# Editing a minibinder against Dehalobacter CheD

The target is the probable chemoreceptor glutamine deamidase CheD from Dehalobacter: MSKMIVVGMADYKVGRAPDKLMTAGLGSCIGICVYDPSTQIGGMAHIMLPSSLESLQGNPAKYADTCLAMMLEEMLKLGVMRSRLKAKMAGGSQMFSFGNKAPLLKIGERNAQAVEQELKKVGVPLLVYDVGGSFGRTITFDIQSGDLHVRTINHGEKVI

The starting binder has 63 residues: MSKYERIARVILEEKRRVLRESGERDHEVIKAALRRALREEGLYDEDDPELEILIDYVAQLVQ

Predicted structure:
Amino acid sequence: MSKMIVVGMADYKVGRAPDKLMTAGLGSCIGICVYDPSTQIGGMAHIMLPSSLESLQGNPAKYADTCLAMMLEEMLKLGVMRSRLKAKMAGGSQMFSFGNKAPLLKIGERNAQAVEQELKKVGVPLLVYDVGGSFGRTITFDIQSGDLHVRTINHGEKVI
Amino acid sequence: MSKYERIARVILEEKRRVLRESGERDHEVIKAALRRALREEGLYDEDDPELEILIDYVAQLVQ
Repeated sequence: MSKMIVVGMADYKVGRAPDKLMTAGLGSCIGICVYDPSTQIGGMAHIMLPSSLESLQGNPAKYADTCLAMMLEEMLKLGVMRSRLKAKMAGGSQMFSFGNKAPLLKIGERNAQAVEQELKKVGVPLLVYDVGGSFGRTITFDIQSGDLHVRTINHGEKVI
Repeated sequence: MSKYERIARVILEEKRRVLRESGERDHEVIKAALRRALREEGLYDEDDPELEILIDYVAQLVQ
């Protein structure tokens, strides 16, 4: 019997086919999905901030760099093939309009850039993504198929 | 000026003030100061997760 594994903010979960991973409330946050089609093991992370920045305080699952590292370590212990890992992501909306005067506060864009950079550093290809805009997203990752379902209030659902 | 532009101004000014006057680096202490500054302006919403993400992000800026 398949189950829906719910991933909360600043957290990650790992599962196996035929299970699905789901997270909601993706505004400026990113949902990162990483999976190995050969073992049918997959993970989803819900990160809030682009980098740990030299901070050692708080939940490391909050940050793109440390959360991805922890999730990948767990997946490797479960026997994933590192060379077969693939990734997808969604989120990174700009929920606040600051104009051009506060570019550092484009948190959604910075999150998406950070996730892409971290995936590149570990050699995991980012196959597709659905980032940006000014609306919230809910995502469901089907570990068996590798499909990422992206739902928004005003734009329905699409599969990437 | 939009509500969010006002929020950004308040928290960036308070962050600069805290760094200038104390050099405080404890993120929870800084976040508390940013929330307090927003409450004083009537701009704090404890049920808005995007506002808390923004506060957290600004608290971690080194400048």

The site consists mostly of loops. Target F96, F98 and L105 offer a hydrophobic surface to the binder's helix 1. Binder helix 3 shares that surface and extends from target S28 to L49, K62 and Y63.

All structures and binding outcomes here are computed predictions, not laboratory measurements. Each candidate is built on and compared with the reference, the best design so far.

## Candidate 1: E50K + L54F

What happens when helix 3 takes a charge reversal and an aromatic ring?

Prediction: Computed binding goes down sharply. In the reference, binder E50 hydrogen-bonds to target S28, and binder L54 nestles among target F96, F98, L105 and I107. The candidate has no reliable pose, so lost hydrogen bonds and crowding are only possible causes.

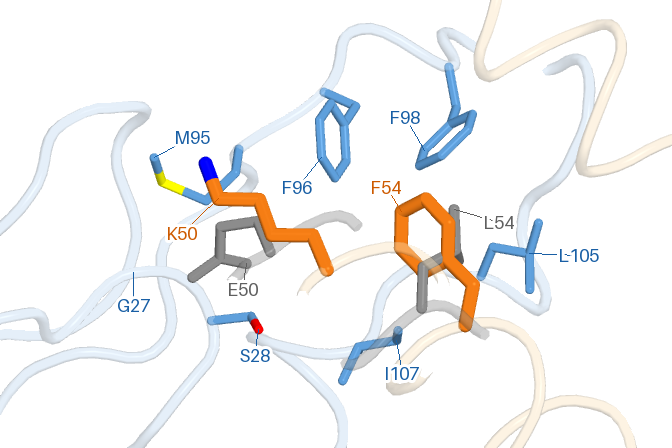
L54F and E50K near target S28, F96 and L105, with old side chains gray, new ones orange and target residues blue. Throughout, dashed lines are the polar contacts of just the one model drawn; the text follows the consensus of the predictions, so the two can differ.

## Candidate 2: Y4W + D26E + E50W

How do two tryptophans and a longer loop acid fare?

Prediction: There is a large drop in computed binding, and the binder cannot be placed with confidence. Binder Y4 lay against target F96 and F98, while D26 only grazed target Q57. Tryptophan at 50 may suit the polar target S28 poorly, but the edits cannot be separated.

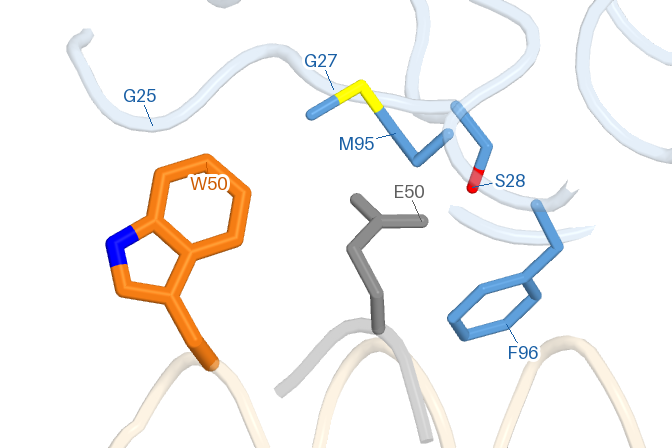
E50W laid onto the reference pose, near target G27, S28 and M95.

## Candidate 3: E52Q + D56E + Q60Y

What follows from an amide, a longer acid and a tyrosine along helix 3?

Prediction: Computed binding goes up, making this the reference. Binder Q60 reached only target Y63; Y60 also lies against target L49, P50 and S51, hydrogen-bonding to the S51 backbone. Binder E56 retains the salt bridge to target K62, and position 52 makes no lasting contact. The ring's broader coverage plausibly helps, though it is not tested alone.

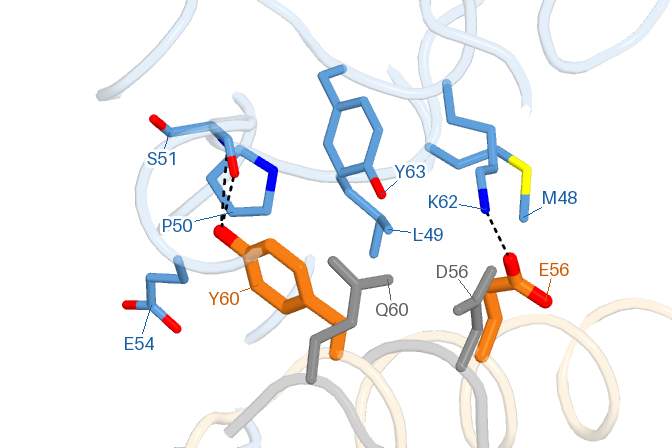
Q60Y and D56E beside target L49, P50, S51, K62 and Y63.

## Candidate 4: V18I

Does one more methylene in helix 1 matter?

Prediction: Computed binding goes up, and I18 is carried forward. Neither valine nor isoleucine steadily touches the target, so contacts do not explain the gain.

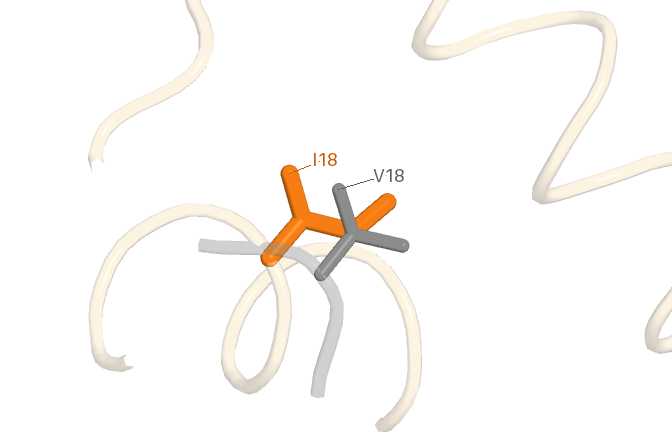
V18I, with no target residue close enough to draw.

## Candidate 5: A8I + E50M

What does extra hydrophobicity in helices 1 and 3 do?

Prediction: It sends computed binding down. Binder I8 adds target F96 and L105 to alanine's contact with F98, but binder Y4 and L54 lose F98. Binder M50 stays against target M95 and F96 while giving up glutamate's hydrogen bonds to S28. Either edit could be responsible.

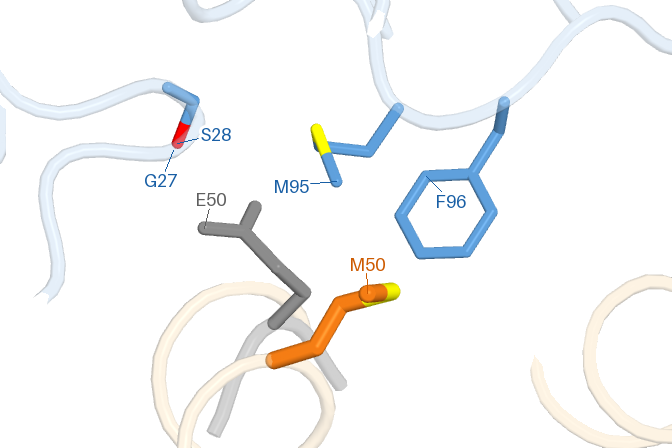
E50M beside target G27, S28, M95 and F96.

## Candidate 6: Y4F + H27L

Can helix 1 spare a hydroxyl, and helix 2 an imidazole?

Prediction: Computed binding goes down steeply. Binder F4 keeps target F96 but trades F98 for S97. Binder H27 touched target S55 and made a backbone hydrogen bond to Q57; L27 merely rests on Q57. This polar patch may suit leucine poorly.

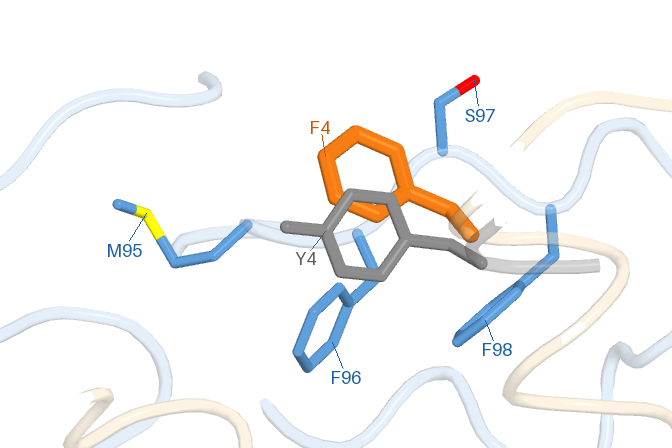
Y4F near target F96, S97 and F98.

## Candidate 7: L51V + L54K + V62T

What comes of a smaller side chain and a lysine in helix 3, plus a threonine beyond it?

Prediction: Computed binding goes down by a wide margin. Binder L54 contacted target F98 and L105, whereas K54 meets only F96. Binder positions 51 and 62 lose faint contacts with target F96 and E54, respectively. A charge on the hydrophobic patch seems the likeliest cost.

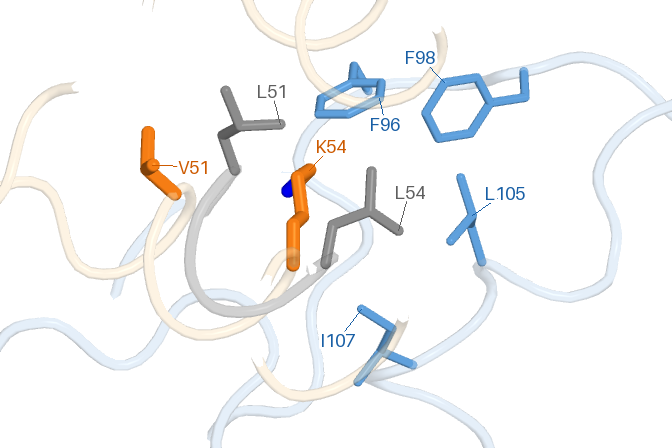
L54K and L51V near target F96, F98, L105 and I107.

## Candidate 8: L12V + D26H

How does a shorter helix 1 side chain combine with a loop histidine?

Prediction: The pair takes computed binding far down, and the pose shifts. Binder V12 touches target L104 instead of L105, H26 loses aspartate's slight contact with target Q57, and binder Y4 and E5 leave target F98. Leucine's reach may help seat helix 1.

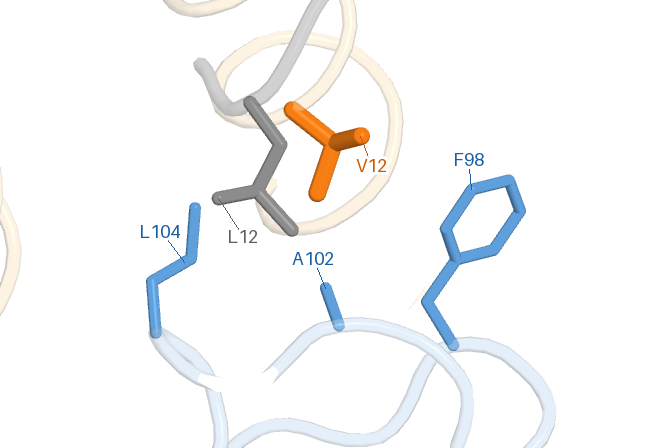
L12V, with the old binder laid onto the new pose, near target F98, A102 and L104.

## Candidate 9: A8Y

What if a helix 1 alanine becomes a tyrosine?

Prediction: Computed binding goes down heavily. Binder A8 sat against target F98; Y8 meets target M95, F96 and I153 in a different pose. This single edit suggests that the original arrangement has no room for a ring here.

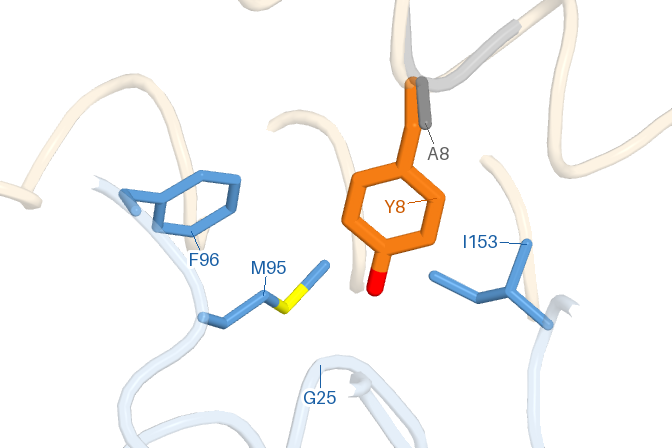
A8Y, with the old binder laid onto the new pose, near target M95, F96 and I153.

## Candidate 10: Y4D + I11G

What happens when helix 1 exchanges two large residues for aspartate and glycine?

Prediction: Computed binding goes up, and both edits enter the reference. Binder D4 keeps tyrosine's contacts with target F96 and F98 and adds a hydrogen bond to the S97 backbone, while binder L51 settles against F96. Position 11 has no steady contact before or after. The new hydrogen bond may explain the gain, but a contribution from glycine cannot be excluded.

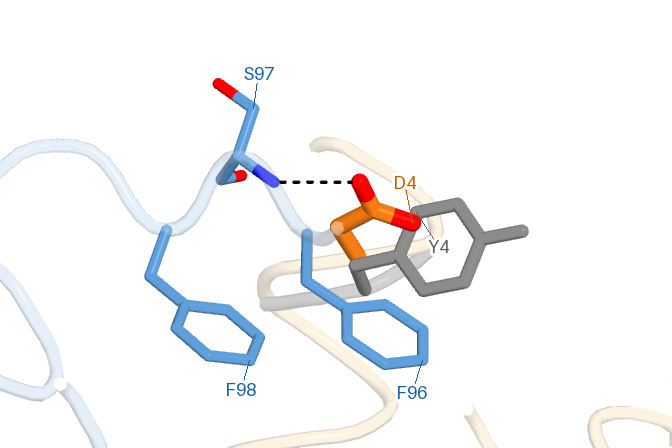
Y4D beside target F96, S97 and F98.

## Candidate 11: D4F + A8E + H27K

How do a ring and an acid in helix 1 fare with a lysine in helix 2?

Prediction: Computed binding goes down greatly, leaving no trustworthy pose. The edits remove the binder side chains that hydrogen-bond to target S97 and S55, and put a charge where binder A8 met target F98. Any of these could hurt.

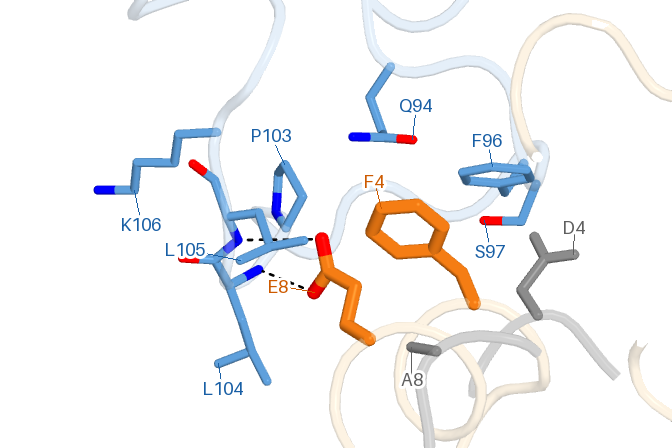
D4F and A8E, with target F96, S97 and L105 drawn.

## Candidate 12: D4L + E5S

What is the effect of removing two neighbouring acids from helix 1?

Prediction: A large fall in computed binding results, with the pose uncertain. Leucine's side chain cannot reproduce binder D4's hydrogen bond to target S97, and serine is probably too short to span target F98 and K101 as binder E5 did.

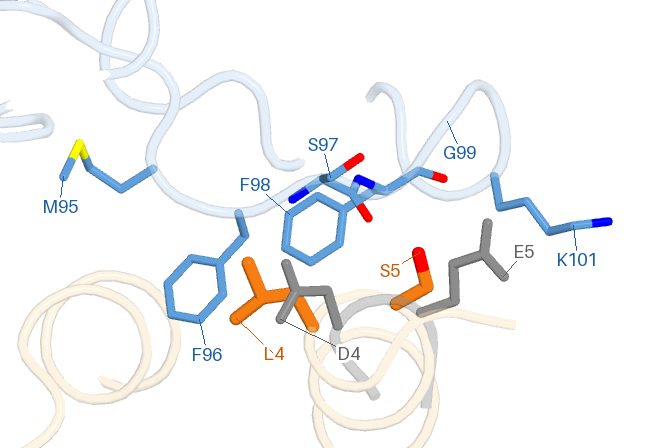
D4L and E5S laid onto the reference pose, near target S97, F98 and K101.

## Candidate 13: E50R

What does a charge reversal in helix 3 do by itself?

Prediction: Computed binding goes down. Binder R50 hydrogen-bonds to the backbone of target M95 but abandons G27 and S28, and other helix 3 contacts slip. Glutamate accepts hydrogen bonds while arginine donates them, so target S28 appears to favor an acceptor, consistent with the lysine, tryptophan and methionine candidates.

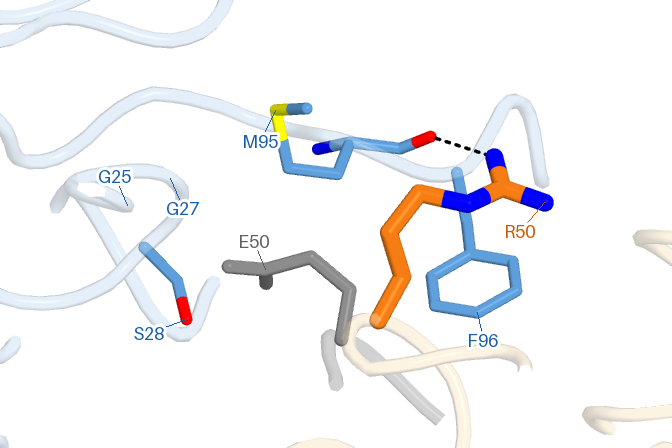
E50R near target G27, S28 and M95.

## Candidate 14: K3R

Does swapping one base for another in helix 1 matter?

Prediction: Computed binding stays about level, and the reference keeps K3. Neither side chain holds a contact with the target. Binder Q63 newly touches target L104, without evident benefit.

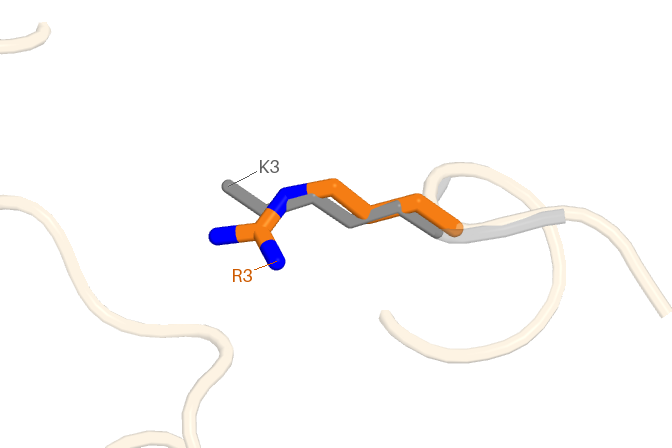
K3R, with no target residue within drawing range.

## Candidate 15: L12Y + E56R

What about a tyrosine in helix 1 with an arginine in helix 3?

Prediction: Down goes computed binding, by a large amount, and no dependable pose emerges. Binder L12 rested on target L105, and binder E56 formed a salt bridge with target K62. Arginine would be expected to repel that lysine, although the tyrosine may also interfere.

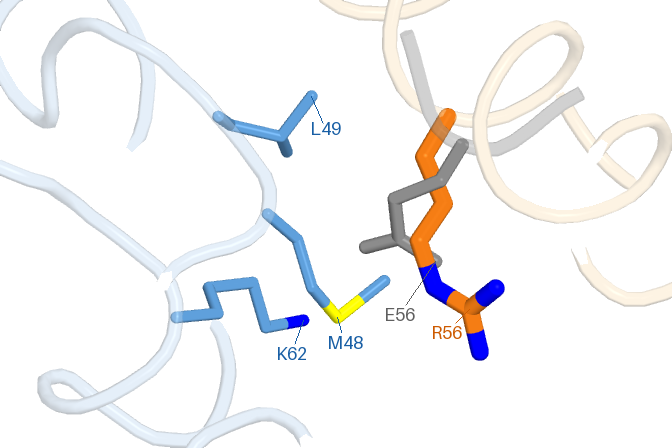
E56R near target M48, L49 and K62.

## Candidate 16: A8I + L12W

What happens when two helix 1 side chains grow together?

Prediction: Computed binding goes down. Binder I8 adds target L105 to its F98 contact, and W12 touches L105 as leucine did. However, binder D4 and L54 lose target F98, and L54 also loses I107. As in candidate 5, added bulk seems to displace existing contacts.

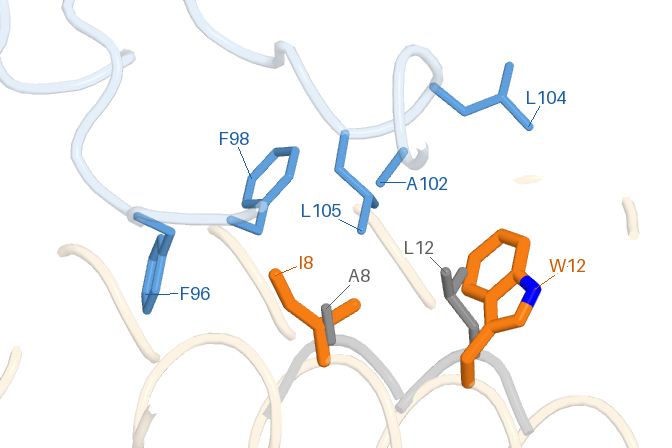
A8I and L12W near target F96, F98 and L105.

## Candidate 17: D4F + I7M

How do phenylalanine and methionine fare early in helix 1?

Prediction: Computed binding goes down a long way. Binder F4 retains only target F96, without aspartate's hydrogen bond to S97, and M7 loses isoleucine's marginal touch on F96. Binder E50 and L51 also leave that ring, suggesting a disturbance that spreads to helix 3.

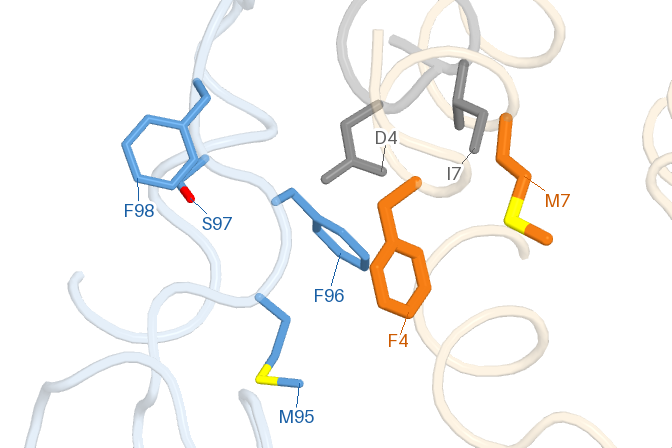
D4F and I7M beside target F96, S97 and F98.

## Candidate 18: H27L + Y57H

What if helix 2 loses a histidine and helix 3 gains one?

Prediction: The exchange drives computed binding far down. Binder L27 keeps the backbone hydrogen bond to target Q57 but loses S55. Binder H57 hydrogen-bonds to the target M48 backbone, yet lacks tyrosine's contact with target L105 and its hydrogen bonds to L104 and R110. Histidine is probably too short, though H27L may share the cost.

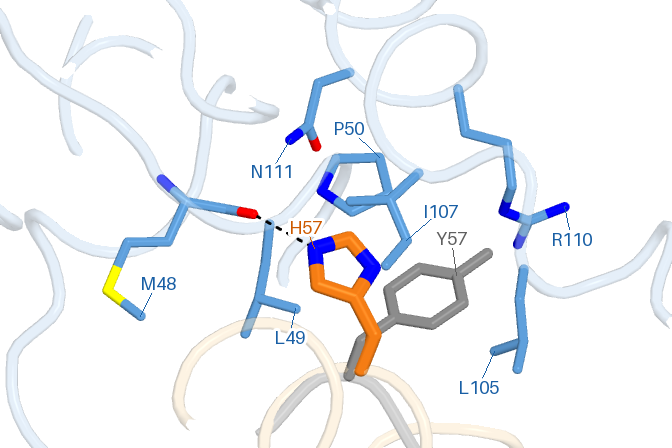
Y57H among target M48, L49, P50, L105 and R110.

## Candidate 19: D4F + Q52R

How does a phenylalanine in helix 1 pair with an arginine in helix 3?

Prediction: Computed binding goes down strongly, and the binder's placement is unresolved. Binder Q52 had no lasting target contact, so suspicion falls on losing D4's hydrogen bond to target S97, although arginine's added charge could matter.

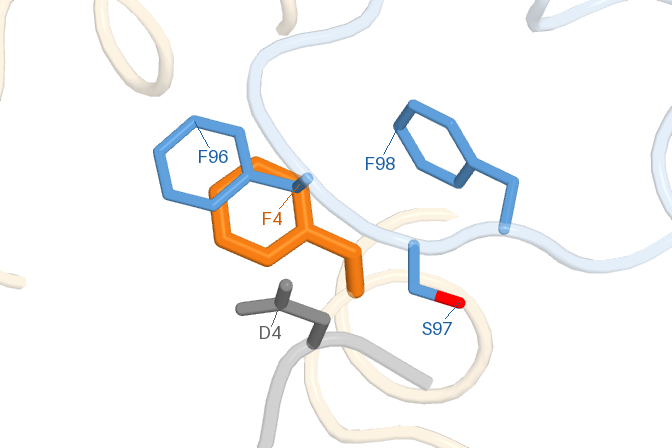
D4F near target F96, S97 and F98.

## The final design

Candidate 10 is the best overall, carrying Y4D + I11G + V18I + E52Q + D56E + Q60Y. Its computed binding is far above that of the start, and its interface is predicted with confidence.

Its sequence is: MSKDERIARVGLEEKRRILRESGERDHEVIKAALRRALREEGLYDEDDPELQILIEYVAYLVQ

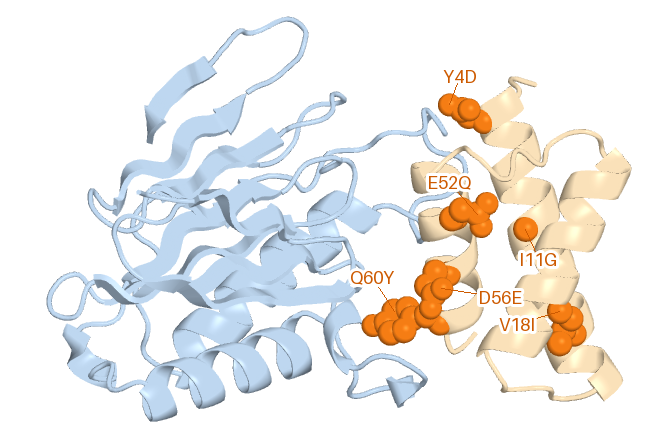
The final complex, with the target pale blue, the binder pale orange and side chains that differ from the start as orange spheres.

## What this target wants

At target F96, F98 and L105, the predictions favor a close hydrophobic fit: a small alanine at binder position 8 and leucines at 12 and 54. Along helix 3, they favor tyrosines that combine packing with hydrogen bonding, Y57 reaching target L104 and R110, and Y60 reaching target S51.

Around this core, they favor specific polar partners: binder D4 for the target S97 backbone, E5 beside target F98 and K101, H27 for target S55, E50 for target S28, and an acid at 56 for target K62. Binder I18 also helps computed binding, for reasons the contacts do not reveal.

The predictions disfavor bulk at binder position 8, charge on the hydrophobic patch, and hydrophobic or basic replacements for the interface acids. Only A8Y and E50R isolate such costs; the other warnings rest on combined edits.